A phenylalanine, set on a helix among tyrosines and small greasy side chains, marks this site on shikimate kinase from Bacillota. Charged residues border the patch, so a binder meets both oily and polar surface.

The target's sequence is: MPNRANLCLIGFMGSGKTTVGQLLAQKLGWKFSDSDREVELLTGLTIPVLFAYYGEPYFRFLETVVLRDLTARRAHVIATGGGAVLTPANRELLKGSGPVIWLRASPEEIYARTQTSHGRPLLETVARRERIAELLAAREEAYASLCDFALDVGALTPDEVVMRILSWLNGRKRAGKEGVTGCC

The starting design, a 68-residue minibinder, is: PKATPEEWFEGYQLAARYIVRRGISERDFRAFFLEALQFFPESQHAEVRRLYRRDLRELRRRRRRLAR

All structures and binding effects described here are predicted by computer, and none has been measured.

That phenylalanine is the target's Phe61, and the binder's Trp8, Ala15, Phe32, Ala36 and Phe39 gather around it. The binder's N-terminal loop lies along the target's Ala52 to Tyr58, while its first two helices reach across to the target's Arg68 and Asp69. Each candidate is made from the best design so far and compared with it. Every replacement is in the binder.

Glu7, in the binder's first helix, rests against the target's Tyr54. What happens when E7I puts a greasy side chain beside that ring?

Result: The candidate ranks far worse. Ile7 touches both Tyr53 and Tyr54, but the binder's Ala3 loses its backbone hydrogen bond to Tyr54 and its contact with Tyr58, and the binder's Glu35 loses its salt bridge to Arg68. The branched side chain may unseat the neighbouring loop.

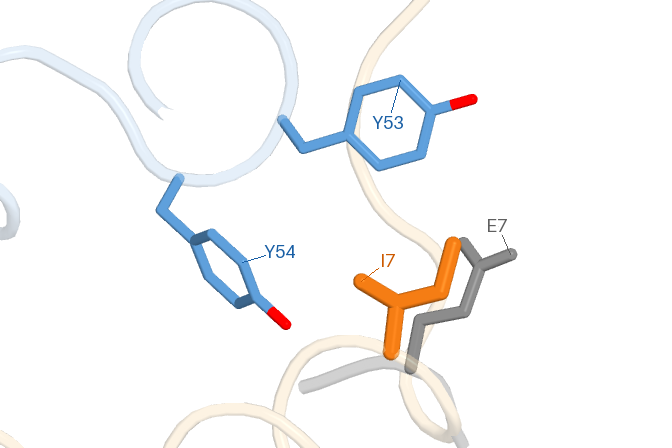
E7I beside the target's Tyr53 and Tyr54, with the old binder laid onto the new pose, the old side chain gray, the new one orange and target residues blue. Dashes in these pictures mark polar contacts in a single prediction; a bond that most other predictions lack is treated as absent in the text.

Further along that helix, Arg22 forms a salt bridge with the target's Asp69 and lies near the like charge of the target's Arg73. How does R22K, which keeps the positive charge, fare?

Result: It ranks better, and Lys22 is carried forward. The lysine still leans on Asp69 near Arg73, though without the salt bridge. Elsewhere, the binder's Asp28 pairs with Arg68, and Ala15 slips off Phe61. A small shift in seating may help, but the contacts give no clear cause.

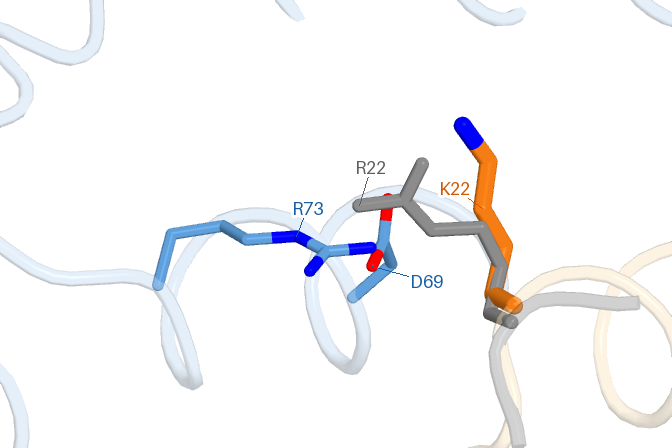
R22K next to the target's Asp69 and Arg73.

Trp8, also in the first helix, lies against the target's Pro57, Tyr58 and Phe61. What follows from W8I?

Result: The ranking is far worse, and the binder has no reliable predicted placement. Isoleucine is hydrophobic too, but it probably cannot span these rings as tryptophan's broad, flat face does.

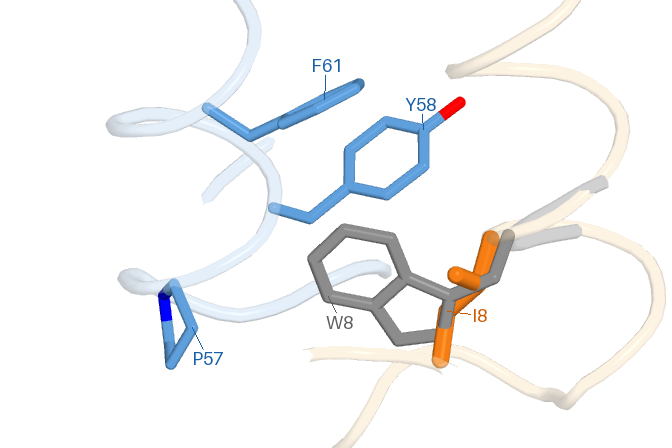
W8I with the target's Pro57, Tyr58 and Phe61, the variant laid onto the earlier design's pose.

In the middle of the first helix, Ala15 touches the target's Val65, while Tyr18 contacts Leu42, Val65, Val66 and Asp69 and hydrogen-bonds to that aspartate. What do A15G and Y18L do together?

Result: This pair ranks far worse, leaving the binding arrangement uncertain. Leucine lacks tyrosine's reach and hydroxyl, and glycine removes a methyl group. Either loss could matter, and this candidate cannot separate them.

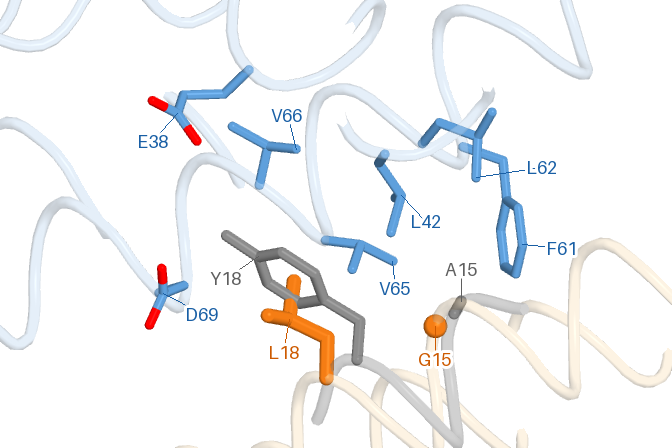
Y18L and A15G among the target's Glu38, Leu42, Phe61, Leu62, Val65, Val66 and Asp69.

The binder's Lys22 sits against the target's Asp69, close to Arg73. How does K22W, exchanging the charge for a large ring, compare?

Result: Tryptophan ranks worse. It hydrogen-bonds to Asp69 and touches both Asp69 and Arg73, and the binder's Ala15 regains Phe61. However, the binder's Ile24 leaves Asp69 and its Asp28 loses the salt bridge to Arg68. This polar edge seems to prefer a flexible, positive side chain.

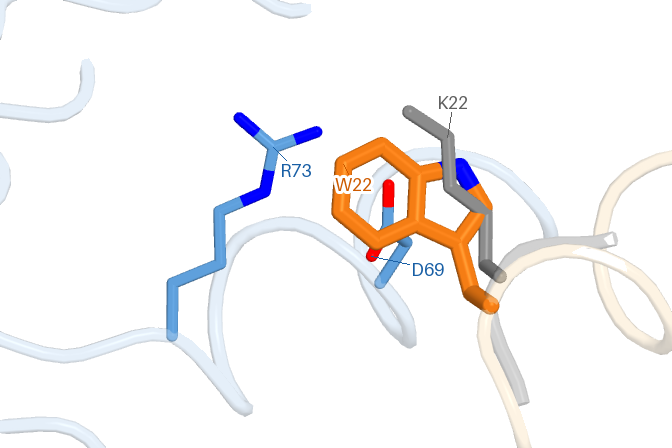
K22W next to the target's Asp69 and Arg73.

Glu35, in the binder's second helix, makes a salt bridge with the target's Arg68. What comes of placing an aromatic ring there with E35F?

Result: The design ranks far worse. Phe35 reaches the target's Phe61, but the salt bridge is gone and the binder's Trp8 no longer touches Phe61. Although Glu7 picks up Tyr53, Ala3 loses its hydrogen bond to Tyr54 and its contact with Tyr58. The new ring likely crowds an already occupied surface.

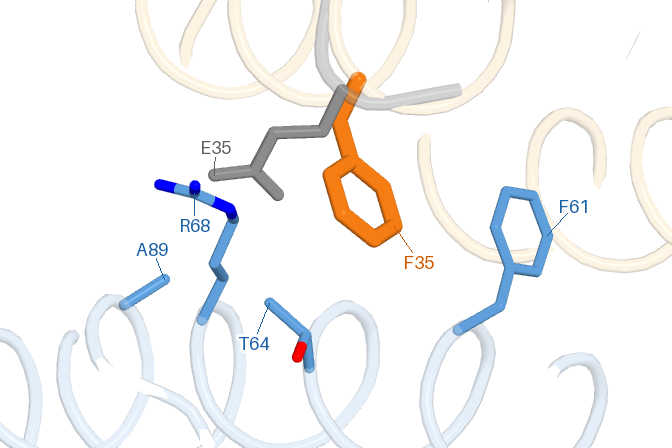
E35F with the target's Phe61, Thr64, Arg68 and Ala89.

The binder's Glu7 still rests on the target's Tyr54. How does E7I perform now that Lys22 is present?

Result: Again it ranks far worse. Ile7 touches Tyr54, the binder's Leu14 leaves Leu42, and Ala3 once more loses both its backbone bond to Tyr54 and its contact with Tyr58. The repeated loss strengthens the inference that isoleucine here disturbs the loop.

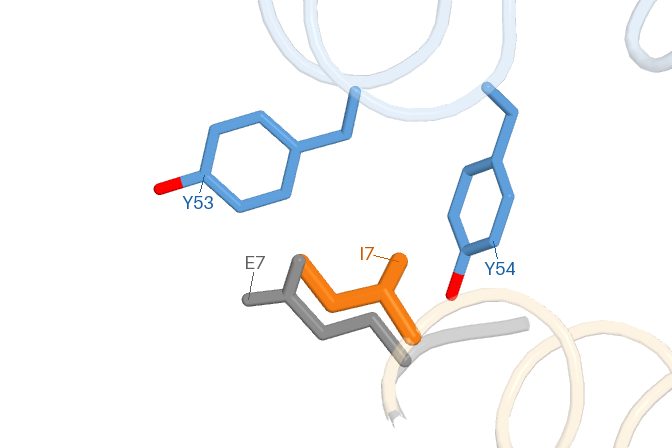
E7I beside the target's Tyr53 and Tyr54, with the old binder laid onto the new pose.

Ala3 itself sits in the binder's N-terminal loop, tucked against the target's Tyr54 and Tyr58 and bonded backbone to backbone with Tyr54. What is the effect of A3V?

Result: Valine ranks far worse, with no dependable model of the complex. A backbone hydrogen bond requires the chains to approach closely, and the extra methyl groups probably hold them apart.

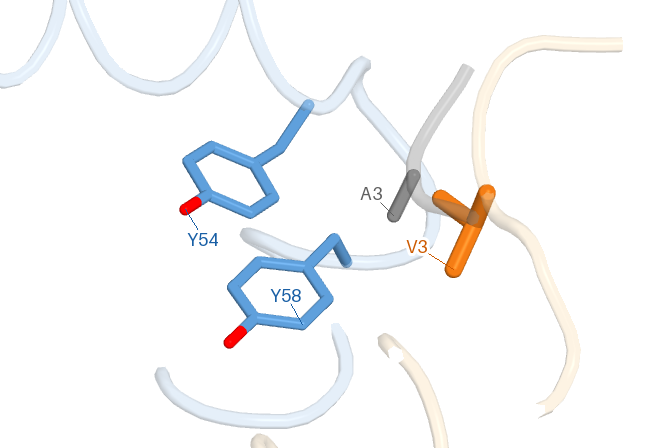
A3V beside the target's Tyr54 and Tyr58.

Leu14, in the binder's first helix, covers the target's Leu42 and Thr43. What happens when L14A shortens it?

Result: The candidate ranks far worse, and the prediction cannot settle on a position for it. Alanine suits a helix, but is presumably too short to cover this flank of the site.

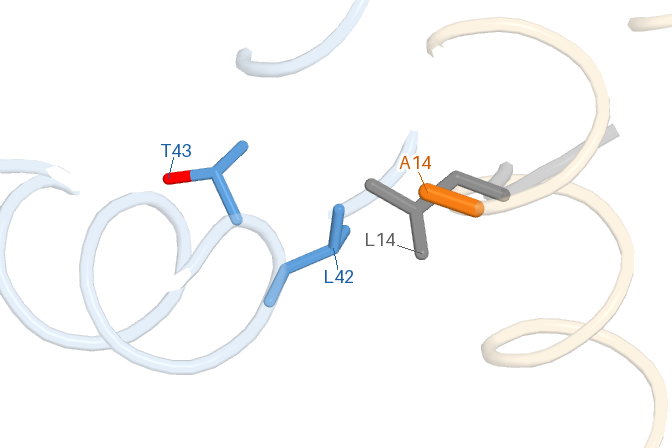
L14A beside the target's Leu42 and Thr43.

The binder's Ala15 touches the target's Val65. What does A15G do on its own?

Result: This one ranks better, so Gly15 joins Lys22 in the best design so far. Glycine only grazes Leu62 and Val65. The binder's Asp28 now lies against Arg68, while Leu14 leaves Leu42 and Ile19 loosens from Val65. Removing the methyl group may let the helix settle differently, though the contacts do not make the benefit obvious. The outcome also points to Y18L as the likely trouble in the earlier pair.

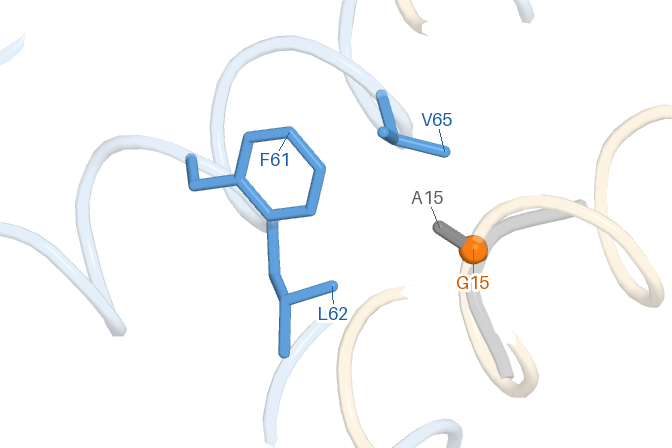
A15G near the target's Phe61, Leu62 and Val65.

Ala31, in the binder's second helix, just brushes the target's Arg68. How does the same kind of trimming, A31G, work here?

Result: It ranks far worse. The backbone of Gly31 hydrogen-bonds to Arg68 and the binder's Leu14 regains Leu42, so the contacts do not account for the drop. One possibility is that glycine's flexibility weakens this helix with nothing sufficient in return.

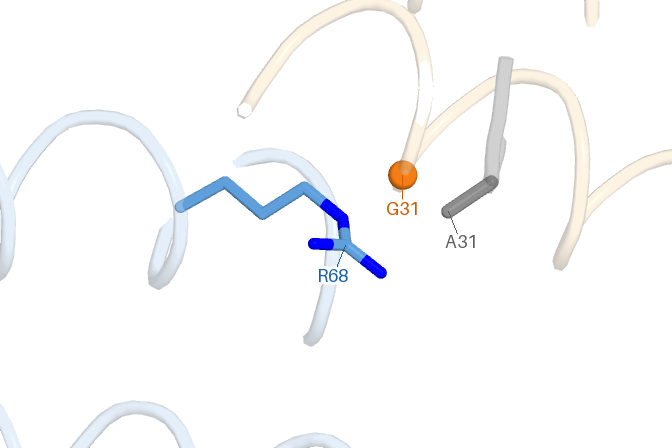
A31G beside the target's Arg68.

In the best design so far, Leu14 contacts the target's Thr43 and Glu35 lies against the target's Phe61. What do L14F and E35M bring about together?

Result: Together they rank far worse and yield no trustworthy placement. Phenylalanine may be too bulky at position 14, and methionine removes an acid near Arg68. Neither replacement can be singled out.

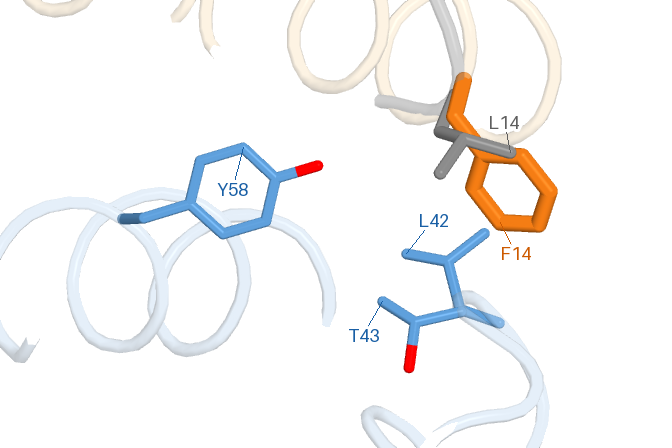
L14F with the target's Leu42, Thr43 and Tyr58, the variant laid onto the earlier design's pose.

The binder's Lys22 remains against the target's Asp69, near Arg73. With Gly15 in place, what does restoring arginine through K22R change?

Result: The ranking is about the same, and lysine stays. Arg22 recovers the salt bridge to Asp69 but is still near Arg73, whose repulsion may offset it. Lysine's earlier advantage thus appears to depend on the rest of the binder.

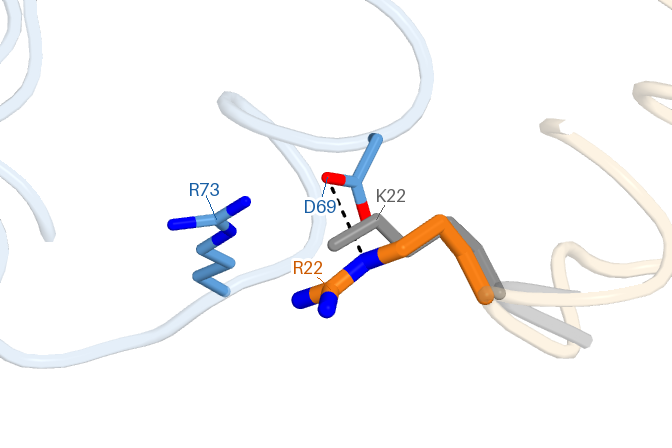
K22R next to the target's Asp69 and Arg73.

Asp28, in the binder's second helix, lies against the target's Arg68 and forms a salt bridge with it. What happens when D28G removes the side chain?

Result: The candidate ranks about level, and Asp28 is kept. Gly28 scarcely reaches Arg68, while the binder's Leu14 regains Leu42. The salt bridge may contribute little, as is common for ion pairs exposed to water, or the regained contact may compensate.

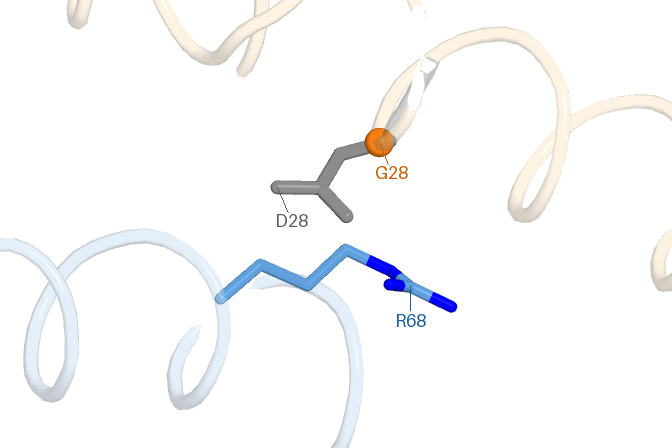
D28G beside the target's Arg68.

Lys2, in the binder's N-terminal loop, only skims the target's Tyr53 and Tyr54. How does the shorter, uncharged side chain of K2N compare?

Result: The ranking hardly moves, so Lys2 remains. Asn2 skims the same tyrosines, which suggests that this side chain does little at the interface.

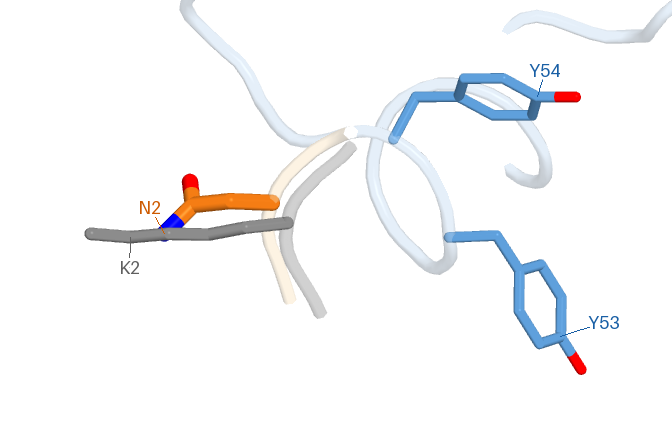
K2N near the target's Tyr53 and Tyr54.

Ile19, in the binder's first helix, makes faint contact with the target's Val65, and Glu35, in the second, rests on the target's Phe61. What is the combined effect of I19L and E35D?

Result: The pair ranks better, and both replacements are kept. Leu19 sits against Val65, Asp35 forms a salt bridge with Arg68, and Leu14 regains Leu42, while the binder's Asp28 lets go of Arg68. Leucine's shape may fit the valine more closely, and the shorter acid may be well placed for the arginine, but the credit cannot be divided.

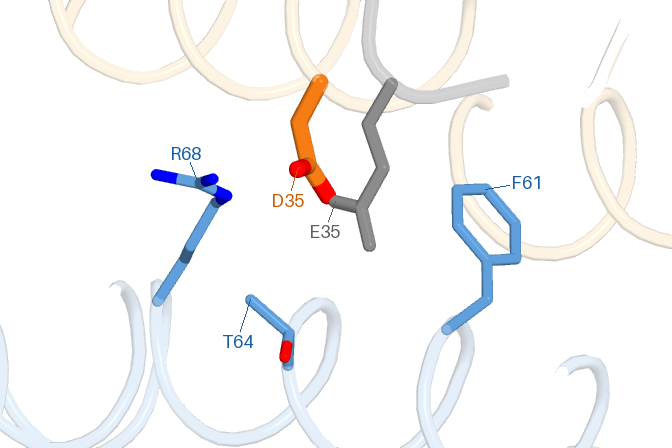
E35D with the target's Phe61, Thr64 and Arg68.

This candidate is the best overall. It carries A15G, I19L, R22K and E35D, ranks far better than the starting design, and has a confidently predicted interface.

Its sequence is: PKATPEEWFEGYQLGARYLVRKGISERDFRAFFLDALQFFPESQHAEVRRLYRRDLRELRRRRRRLAR

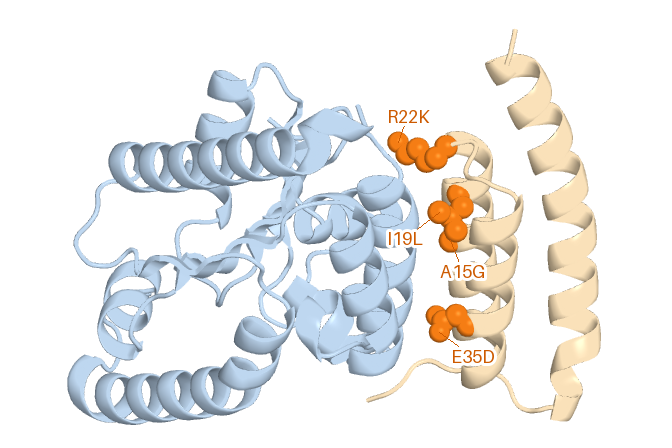
The whole final complex, with the target pale blue, the binder pale orange and the side chains that differ from the start as orange spheres.

For this target, the predictions favor a binder that surrounds Phe61 with hydrophobic side chains: a broad tryptophan at position 8, which also covers Pro57 and Tyr58, together with Phe32, Ala36 and Phe39, which were never varied. They favor a small alanine at position 3, where the backbone bonds to the target's Tyr54, and glutamate over isoleucine at position 7. Along the first helix, the preferred set is Leu14 over the target's Leu42 and Thr43, Gly15 and Leu19 facing Val65, and Tyr18 reaching Asp69. At the polar edge, they favor lysine or arginine at position 22 near Asp69 and an acid at position 35 near Arg68. Positions 2 and 28 appear more tolerant.

The predictions argue against branched side chains at positions 3 and 7, smaller ones at 8, 14 and probably 18, aromatic rings at 22 and 35, and glycine at 31. An added contact is no guarantee of stronger predicted binding here, especially when the N-terminal loop loses its hold on the target's Tyr54.